The binder covers a mostly helical surface of a DUF1878 domain-containing protein from Bacillus, where a patch of phenylalanines and leucines lies between acidic side chains and a loop bearing arginines and a tryptophan. The target sequence may represent only one domain of the protein, and the binder is a nanobody (VHH). All structures and effects described here come from computation, with no experimental measurement behind them.

Target: MENMELEDRLALIEFRQQLLFENTEFSRFLFETKVTKEQLDRIFDLMDALSEEIREEKLITHSSYEQQIYEIVPAKRGNYHFAESISRILHEGRRWPEVFEHVYGSMEKFKSYLNKK

Starting nanobody: EVQLVESGGGLVQPGGSLRLSCTASGMLKGIISMGWYRQAPGNQRELAATISRGGTTNYADSVKGRFTISRDKNTVYLQMNSLKPEDTAVYYCHLEKFRLFEGDIEYWGQGTQVTVSS

This is the structural model for those sequences.
Amino acid sequence: MENMELEDRLALIEFRQQLLFENTEFSRFLFETKVTKEQLDRIFDLMDALSEEIREEKLITHSSYEQQIYEIVPAKRGNYHFAESISRILHEGRRWPEVFEHVYGSMEKFKSYLNKK
Amino acid sequence: EVQLVESGGGLVQPGGSLRLSCTASGMLKGIISMGWYRQAPGNQRELAATISRGGTTNYADSVKGRFTISRDKNTVYLQMNSLKPEDTAVYYCHLEKFRLFEGDIEYWGQGTQVTVSS
């Protein structure tokens, strides 16, 4: 097992403490799934990129979205609920709402949820 | 961190048109929306128009049909047609950015004067 430098370990602990203090659905999700700050930054970069592709009318399938999430968080590879939850929780907070709507909005299990918006 | 630079204001006769632009620079990841608020002397600052990162627009009732907001990357434009004396105000570029901790953050431009006068 490789040792982390002390500063990296302290930064990780501080980030996880901030998640606990913030205590939103999203911050608890990140804490429980053990997403690191570096992974989260990459997830946000992905959300920005996907939003721009959607504005350019490109098709993004749920499998393509999910695979890109797995590349960022390899420990969650194959866990489609993890990938769905990221976009859904962000949608509920009005953050990149077009991503969840585009990727999952045509699925039957989500149509009732989205139509009430 | 984030800077907003507006241009395009000025003096115009009723019925005239102006086009405002605002360019954002700096640390721009996580933008929720960009847009324009306006403030006439003695009044509260009020929304004129916003556009989300995904392209969803929102307009104040008082400007619907006359103003059009659009976005090209980090530049937002407000096309103002059929201008009325009531549109006279300082127009402020506004940017809202997602922040995981401590709430979302807003940035404001310095403002540009629009005067509609006969």

Numbering runs sequentially along each chain and follows no antibody scheme. At the start, the binder's CDR1 and CDR2 meet the target's D45, D48, S51 and R95, while CDR3 lays F98, L100 and F101 on largely nonpolar surface and pairs D104 with target R95. Each round makes substitutions in the parent sequence, the best design up to that point, and is compared with it.

## Round 1: R53E/F98M

The complex between the target and the R53E/F98M variant is predicted to be far weaker than that of the parent sequence. In the parent, CDR2 residue R53 rests against target D48 and S51 and forms a salt bridge with D48. CDR3 residue F98 sits against target F44, R95 and W96.

The variant has no reliable docked structure. Glutamate may be repelled by D48, and methionine lacks the flat ring that suits aromatic neighbors, but the two effects cannot be separated. Neither substitution is kept.

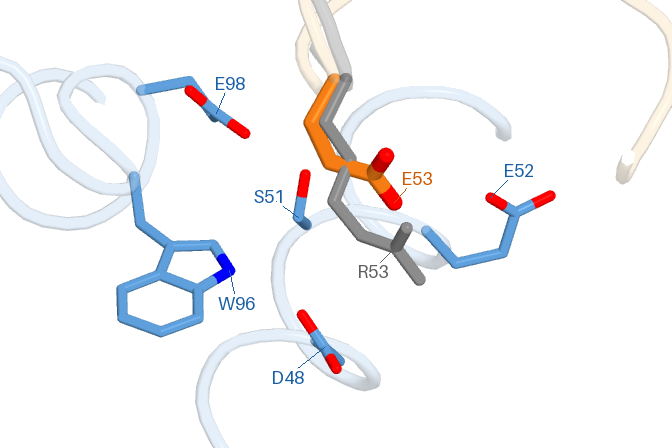
R53E, with the variant laid onto the parent's pose near target D48, S51 and E52; the old side chain is gray, the new one orange and target residues blue. In every panel, a dashed line is a polar contact in that particular model; only those that persist from model to model count as bonds in the text.

## Round 2: F101D

Our calculations indicate that F101D strongly disfavors complex formation. The parent's F101, in CDR3, lies across target F15, Q18, L19 and E22, and with aspartate there the binder cannot be placed with confidence. A likely reason is that a small carboxylate covers F15 and L19 poorly while bringing negative charge toward E22. F101 stays.

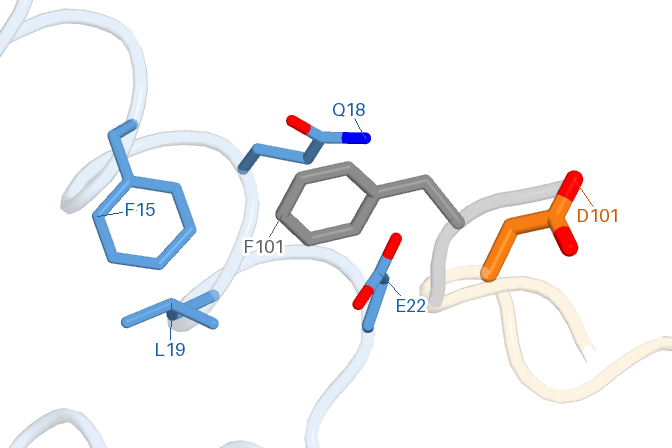
F101D with target F15, Q18, L19 and E22.

## Round 3: G30D

The takeaway for G30D is that predicted binding deteriorates sharply. G30, in CDR1, makes a backbone hydrogen bond to target D48, whereas the variant's placement is uncertain. This stretch of the target also carries D45, so an added aspartate probably meets electrostatic repulsion. The substitution is dropped.

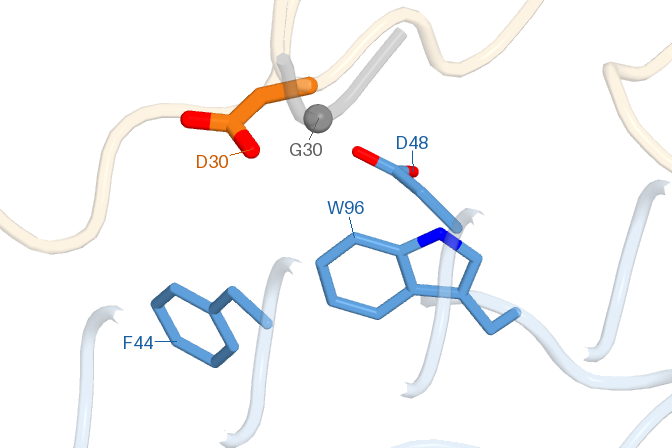
G30D beside target F44, D48 and W96.

## Round 4: F101Y/D104Y

The computed binding outlook for F101Y/D104Y is strongly negative. Both positions are in CDR3, where F101 covers the patch around target F15 and L19, and D104 forms a salt bridge with target R95.

No dependable pose emerges to show what the tyrosines do. The first adds a hydroxyl at a partly nonpolar site and the second removes a charge partner for R95. Either could be costly, and the parent sequence is retained.

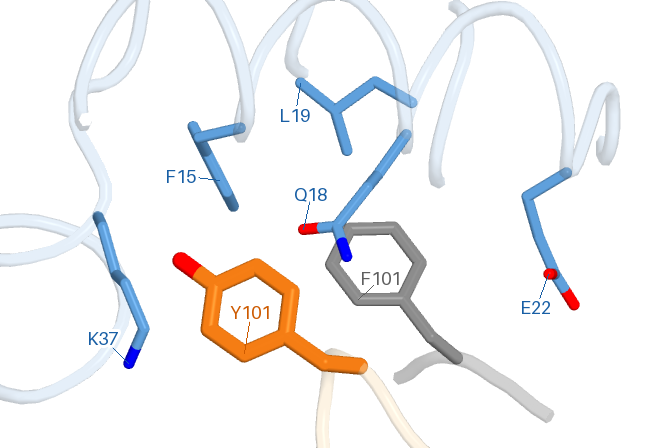
F101Y, with the variant laid onto the parent's pose near target F15, Q18, L19 and E22.

## Round 5: D104W

Here is what D104W does in the model: it lowers affinity greatly. The binder's salt bridge to target R95 is no longer possible, and no trustworthy complex takes shape. Tryptophan can stack against arginine in principle, but this site appears to prefer a compact anion. The result also suggests that losing D104 could by itself account for round 4. D104 stays.

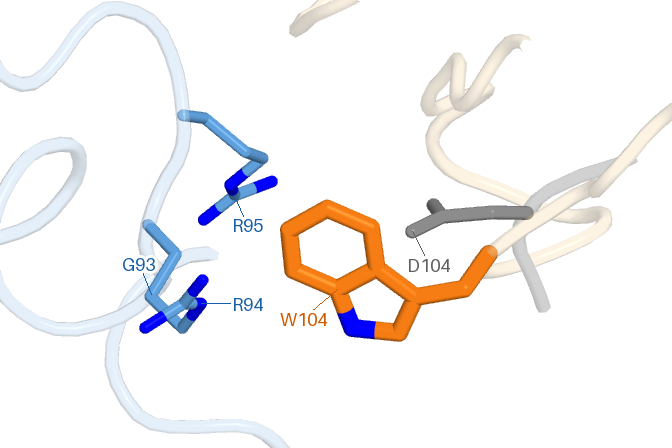
D104W next to target G93, R94 and R95.

## Round 6: R53W/G54H

For R53W/G54H, the predicted outcome is a large loss of affinity. In the parent's CDR2, R53 pairs with target D48, and G54 only grazes target S51 and E98. The variant's binding mode is unresolved. Two adjacent rings may be hard to accommodate here, although neither can be blamed individually. Both are discarded.

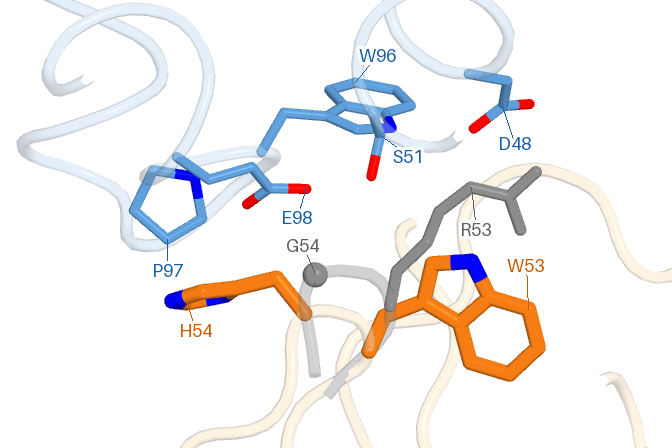
R53W/G54H with target D48, S51, W96, P97 and E98.

## Round 7: G54K

The G54K variant is expected to bind the target far less tightly than the parent sequence does. Glycine makes only marginal contact with target S51 and E98, and the lysine variant settles into no convincing pose. Simple charge pairing would favor a lysine near E98, so the contacts do not explain this result. G54 is retained.

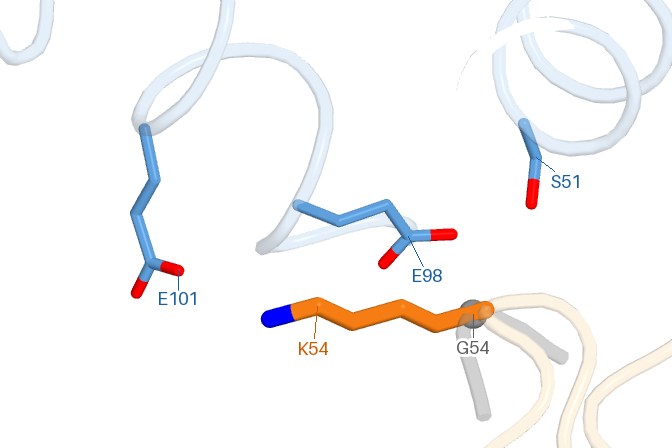
G54K near target S51, E98 and E101.

## Round 8: I32K

Our calculations indicate that I32K disfavors complex formation. CDR1 residue I32 leans on target R95, and with lysine in its place the docking becomes uncertain. Isoleucine offers an uncharged surface for the arginine to lie against, whereas lysine probably brings unwelcome positive charge toward R95 and the neighboring R94. I32 stays.

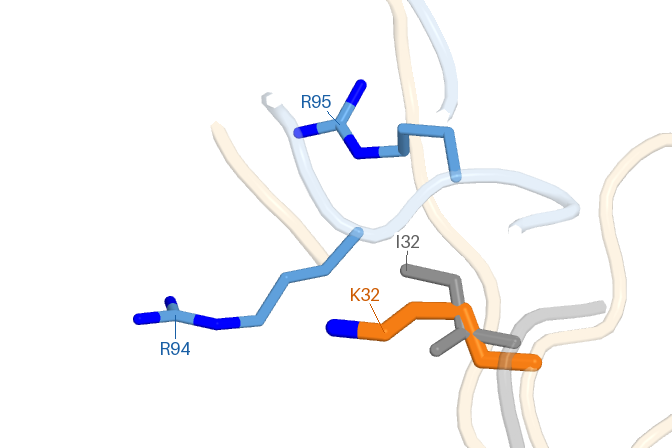
I32K beside target R94 and R95.

## Round 9: L100M/E102Y

The takeaway for L100M/E102Y is that predicted binding improves. In CDR3, L100 contacts target F15, F26, L30 and L40. M100 keeps F26, L30 and L40, gives up F15, and reaches S27 and F44. At binder position 102, a glutamate that only brushes target E22 becomes a tyrosine that hydrogen-bonds to target Q18.

The flexible, unbranched methionine may fit the hydrophobic pocket better, while tyrosine removes a negative charge near E22 and supplies a polar contact. The gain belongs to the pair, and both substitutions enter the parent sequence.

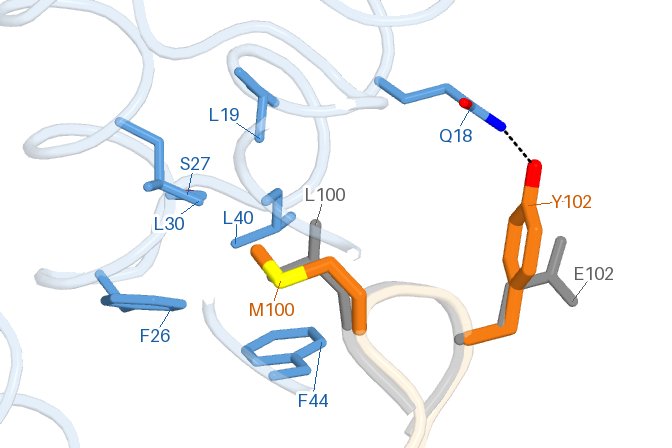
L100M/E102Y with target Q18, L19, F26, S27, L30, L40 and F44.

## Round 10: G54E

The computed binding outlook for G54E is about neutral. Where the binder's glycine scarcely reaches target E98, glutamate lies against it and brings like charges together. Binder R53 also loses its contact with target S51 and a salt bridge to target E52.

Added packing may offset these costs. Position 54 can evidently accept a side chain, but the contacts do not explain why glutamate is tolerated when lysine is not. The parent sequence keeps G54.

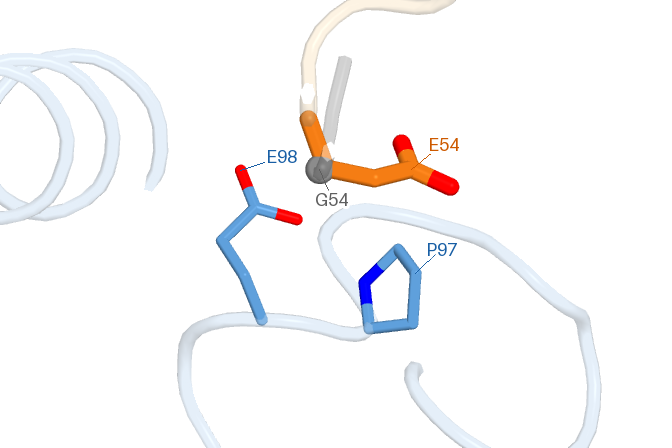
G54E next to target P97 and E98.

## Round 11: G30R

In the model, G30R raises this binder's affinity substantially. The backbone hydrogen bond from position 30 to target D48 survives. The new side chain forms salt bridges with target D41 and D45, hydrogen-bonds to the D41 backbone, and lies against target F44 and W96. Elsewhere, binder framework residue R71 comes against target R55, binder K29 loses contact with F44, and binder R53 loses its salt bridge to target E52.

Arginine seems to suit both features of the site, with a long stem for the aromatic rings and a positive tip for the aspartates. This reading also fits the poor showing of G30D. G30R is carried forward.

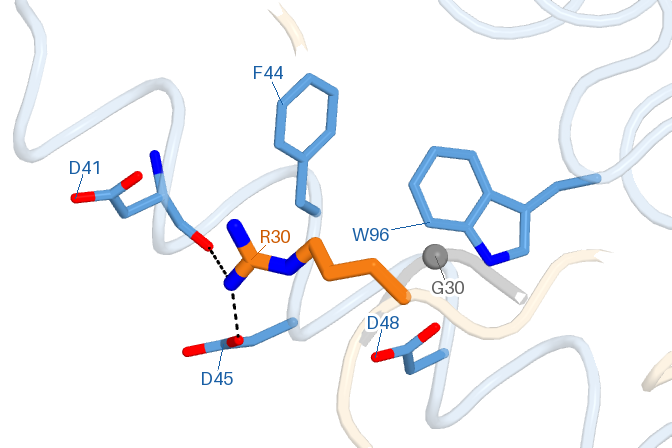
G30R among target D41, F44, D45, D48 and W96.

## Round 12: F101G

For F101G, the predicted outcome is a loss of affinity. The ring's contacts with target F15, Q18 and L19 disappear, leaving only a glancing approach to E22. Binder M100 also loses target L40, and binder R53 loses its salt bridge to target D48. Since glycine adds no charge, the result suggests that the ring's coverage matters in itself, perhaps along with its steadying of CDR3. F101 stays.

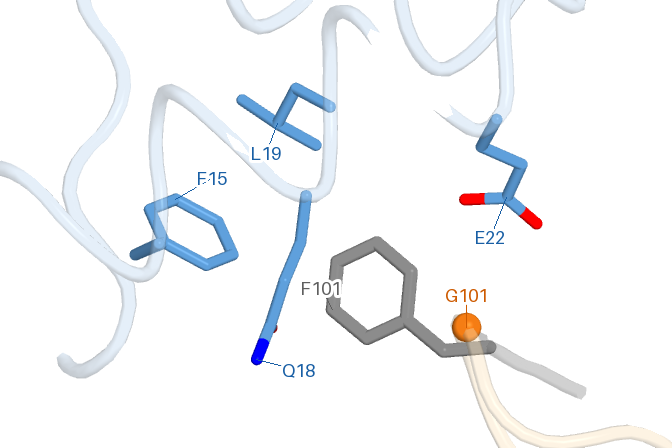
F101G with target F15, Q18, L19 and E22.

## Round 13: M100S

The complex with the M100S variant is modelled as much weaker than the parent complex. Methionine touches target F26, S27, L30, L40 and F44, while serine retains only F44. The short, polar side chain presumably leaves most of the pocket unfilled. M100 is retained.

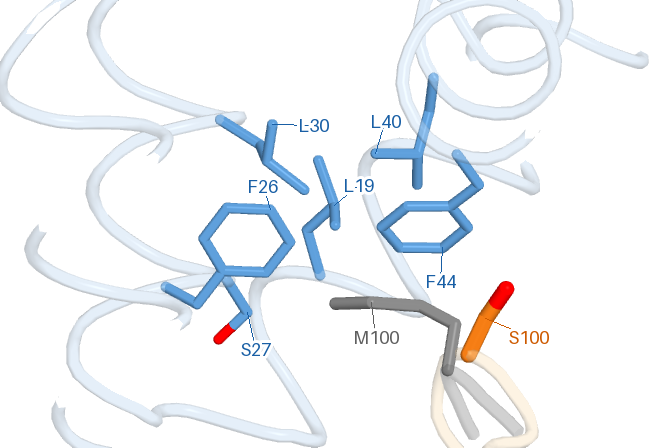
M100S with target L19, F26, S27, L30, L40 and F44.

## Round 14: M100Q/F101H

Our calculations indicate that M100Q/F101H disfavors complex formation. Binder Q100 keeps target F26, L40 and F44 and hydrogen-bonds to E22, but loses S27 and L30. Binder H101 contacts and hydrogen-bonds to target Q18 and E22, but leaves F15 and L19. In CDR2, S52 and T56 gain hydrogen bonds to target E98, and R53 regains its salt bridge to target E52.

The new polar contacts apparently do not repay the lost hydrophobic burial, though each substitution's share is unknown. Neither is kept.

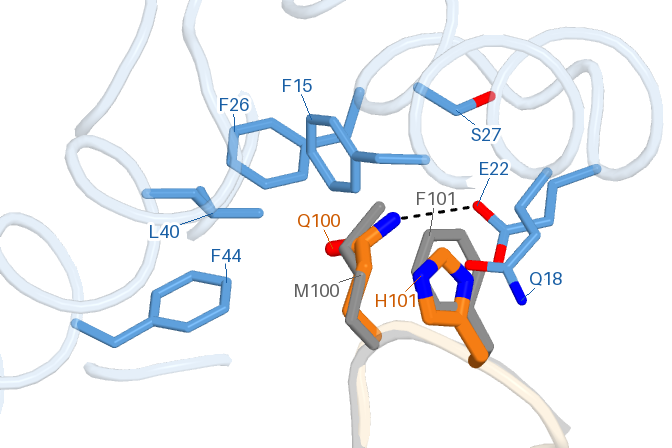
M100Q/F101H with target F15, Q18, E22, F26, S27, L40 and F44.

## Round 15: Y102Q

The takeaway for Y102Q is that predicted binding holds roughly steady. In the current parent, Y102 only skims target Q18 and E22, without the hydrogen bond seen in round 9, and Q102 only skims E22. Binder R30 trades its salt bridge to target D41 for one to D48.

Position 102 therefore looks peripheral. This hints that the gain in round 9 comes from methionine or from removing the glutamate, more than from the tyrosine ring. Y102 stays.

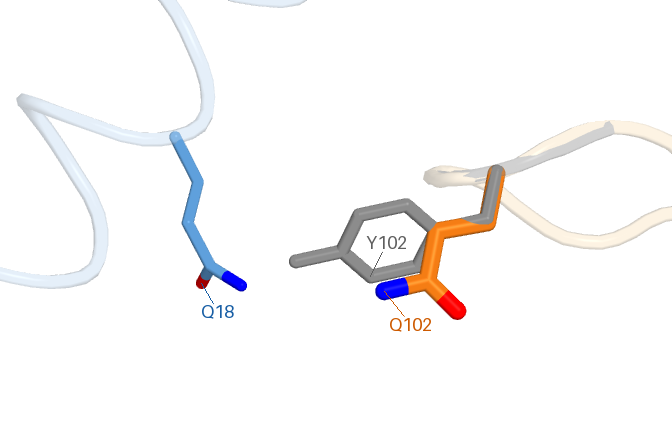
Y102Q near target Q18.

## Round 16: R53S

The computed binding outlook for R53S is positive. The binder gives up arginine's contacts with target D48 and S51, including the salt bridge to D48. In exchange, S53 makes backbone hydrogen bonds with target S51 and R55 and a hydrogen bond to target E98. Binder R71 loses its salt bridge to target E52 and its packing against R55.

A small polar residue may let CDR2 settle closer to the target. The R53 salt bridge is dispensable in this parent, so rounds 1 and 6 more plausibly reflect the charge or bulk introduced there, or the accompanying substitutions. R53S is carried forward.

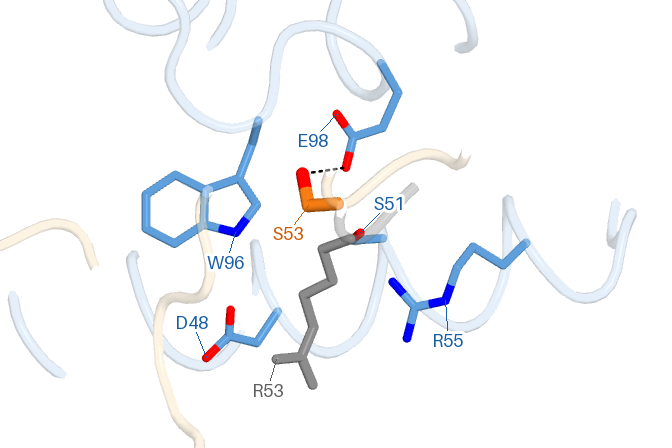
R53S with target D48, S51, R55, W96 and E98.

## The resulting design

The best design overall is G30R/R53S/L100M/E102Y. It has a confidently modelled interface and is predicted to bind far better than the starting nanobody.

Final nanobody: EVQLVESGGGLVQPGGSLRLSCTASGMLKRIISMGWYRQAPGNQRELAATISSGGTTNYADSVKGRFTISRDKNTVYLQMNSLKPEDTAVYYCHLEKFRMFYGDIEYWGQGTQVTVSS

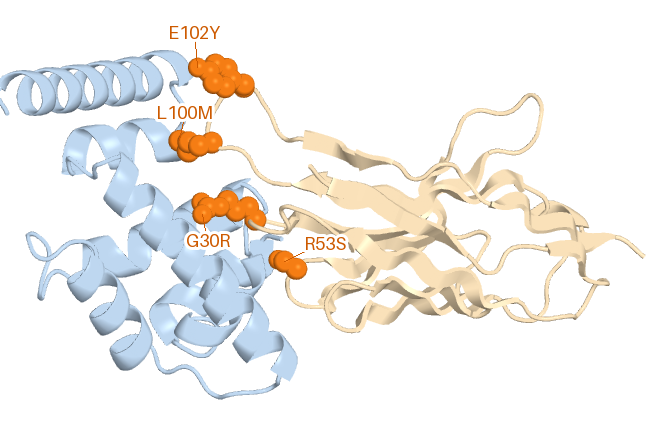
The whole final complex, with the target pale blue, the binder pale orange and the side chains that differ from the start as orange spheres.

## What this target wants

The predictions favor a hydrophobic core supplied by CDR3. Binder position 100 does best with a long nonpolar side chain, here methionine, in the pocket of target F26, L30, L40 and F44. Position 101 favors phenylalanine over target F15 and L19, and small or polar replacements at these two positions fare worse. Binder F98 rests on target F44, R95 and W96, although it is never varied alone.

Around that core, the predictions favor arginine at binder position 30, where it lies on target F44 and W96 and pairs with D45, as binder K29 also does. Its salt bridge to target D41 comes and goes, and is absent from the final model. Target R95 is best met by aspartate at 104 and isoleucine at 32. In CDR2, serine at 53 and the backbone of G54 provide hydrogen bonds to target E98, while position 102 accepts either tyrosine or glutamine.

The choices to avoid, by these predictions, are aspartate at binder position 30 or 101, lysine at 32 or 54, a bulky aromatic at 104, and trading the hydrophobic contacts at 100 and 101 for hydrogen bonds.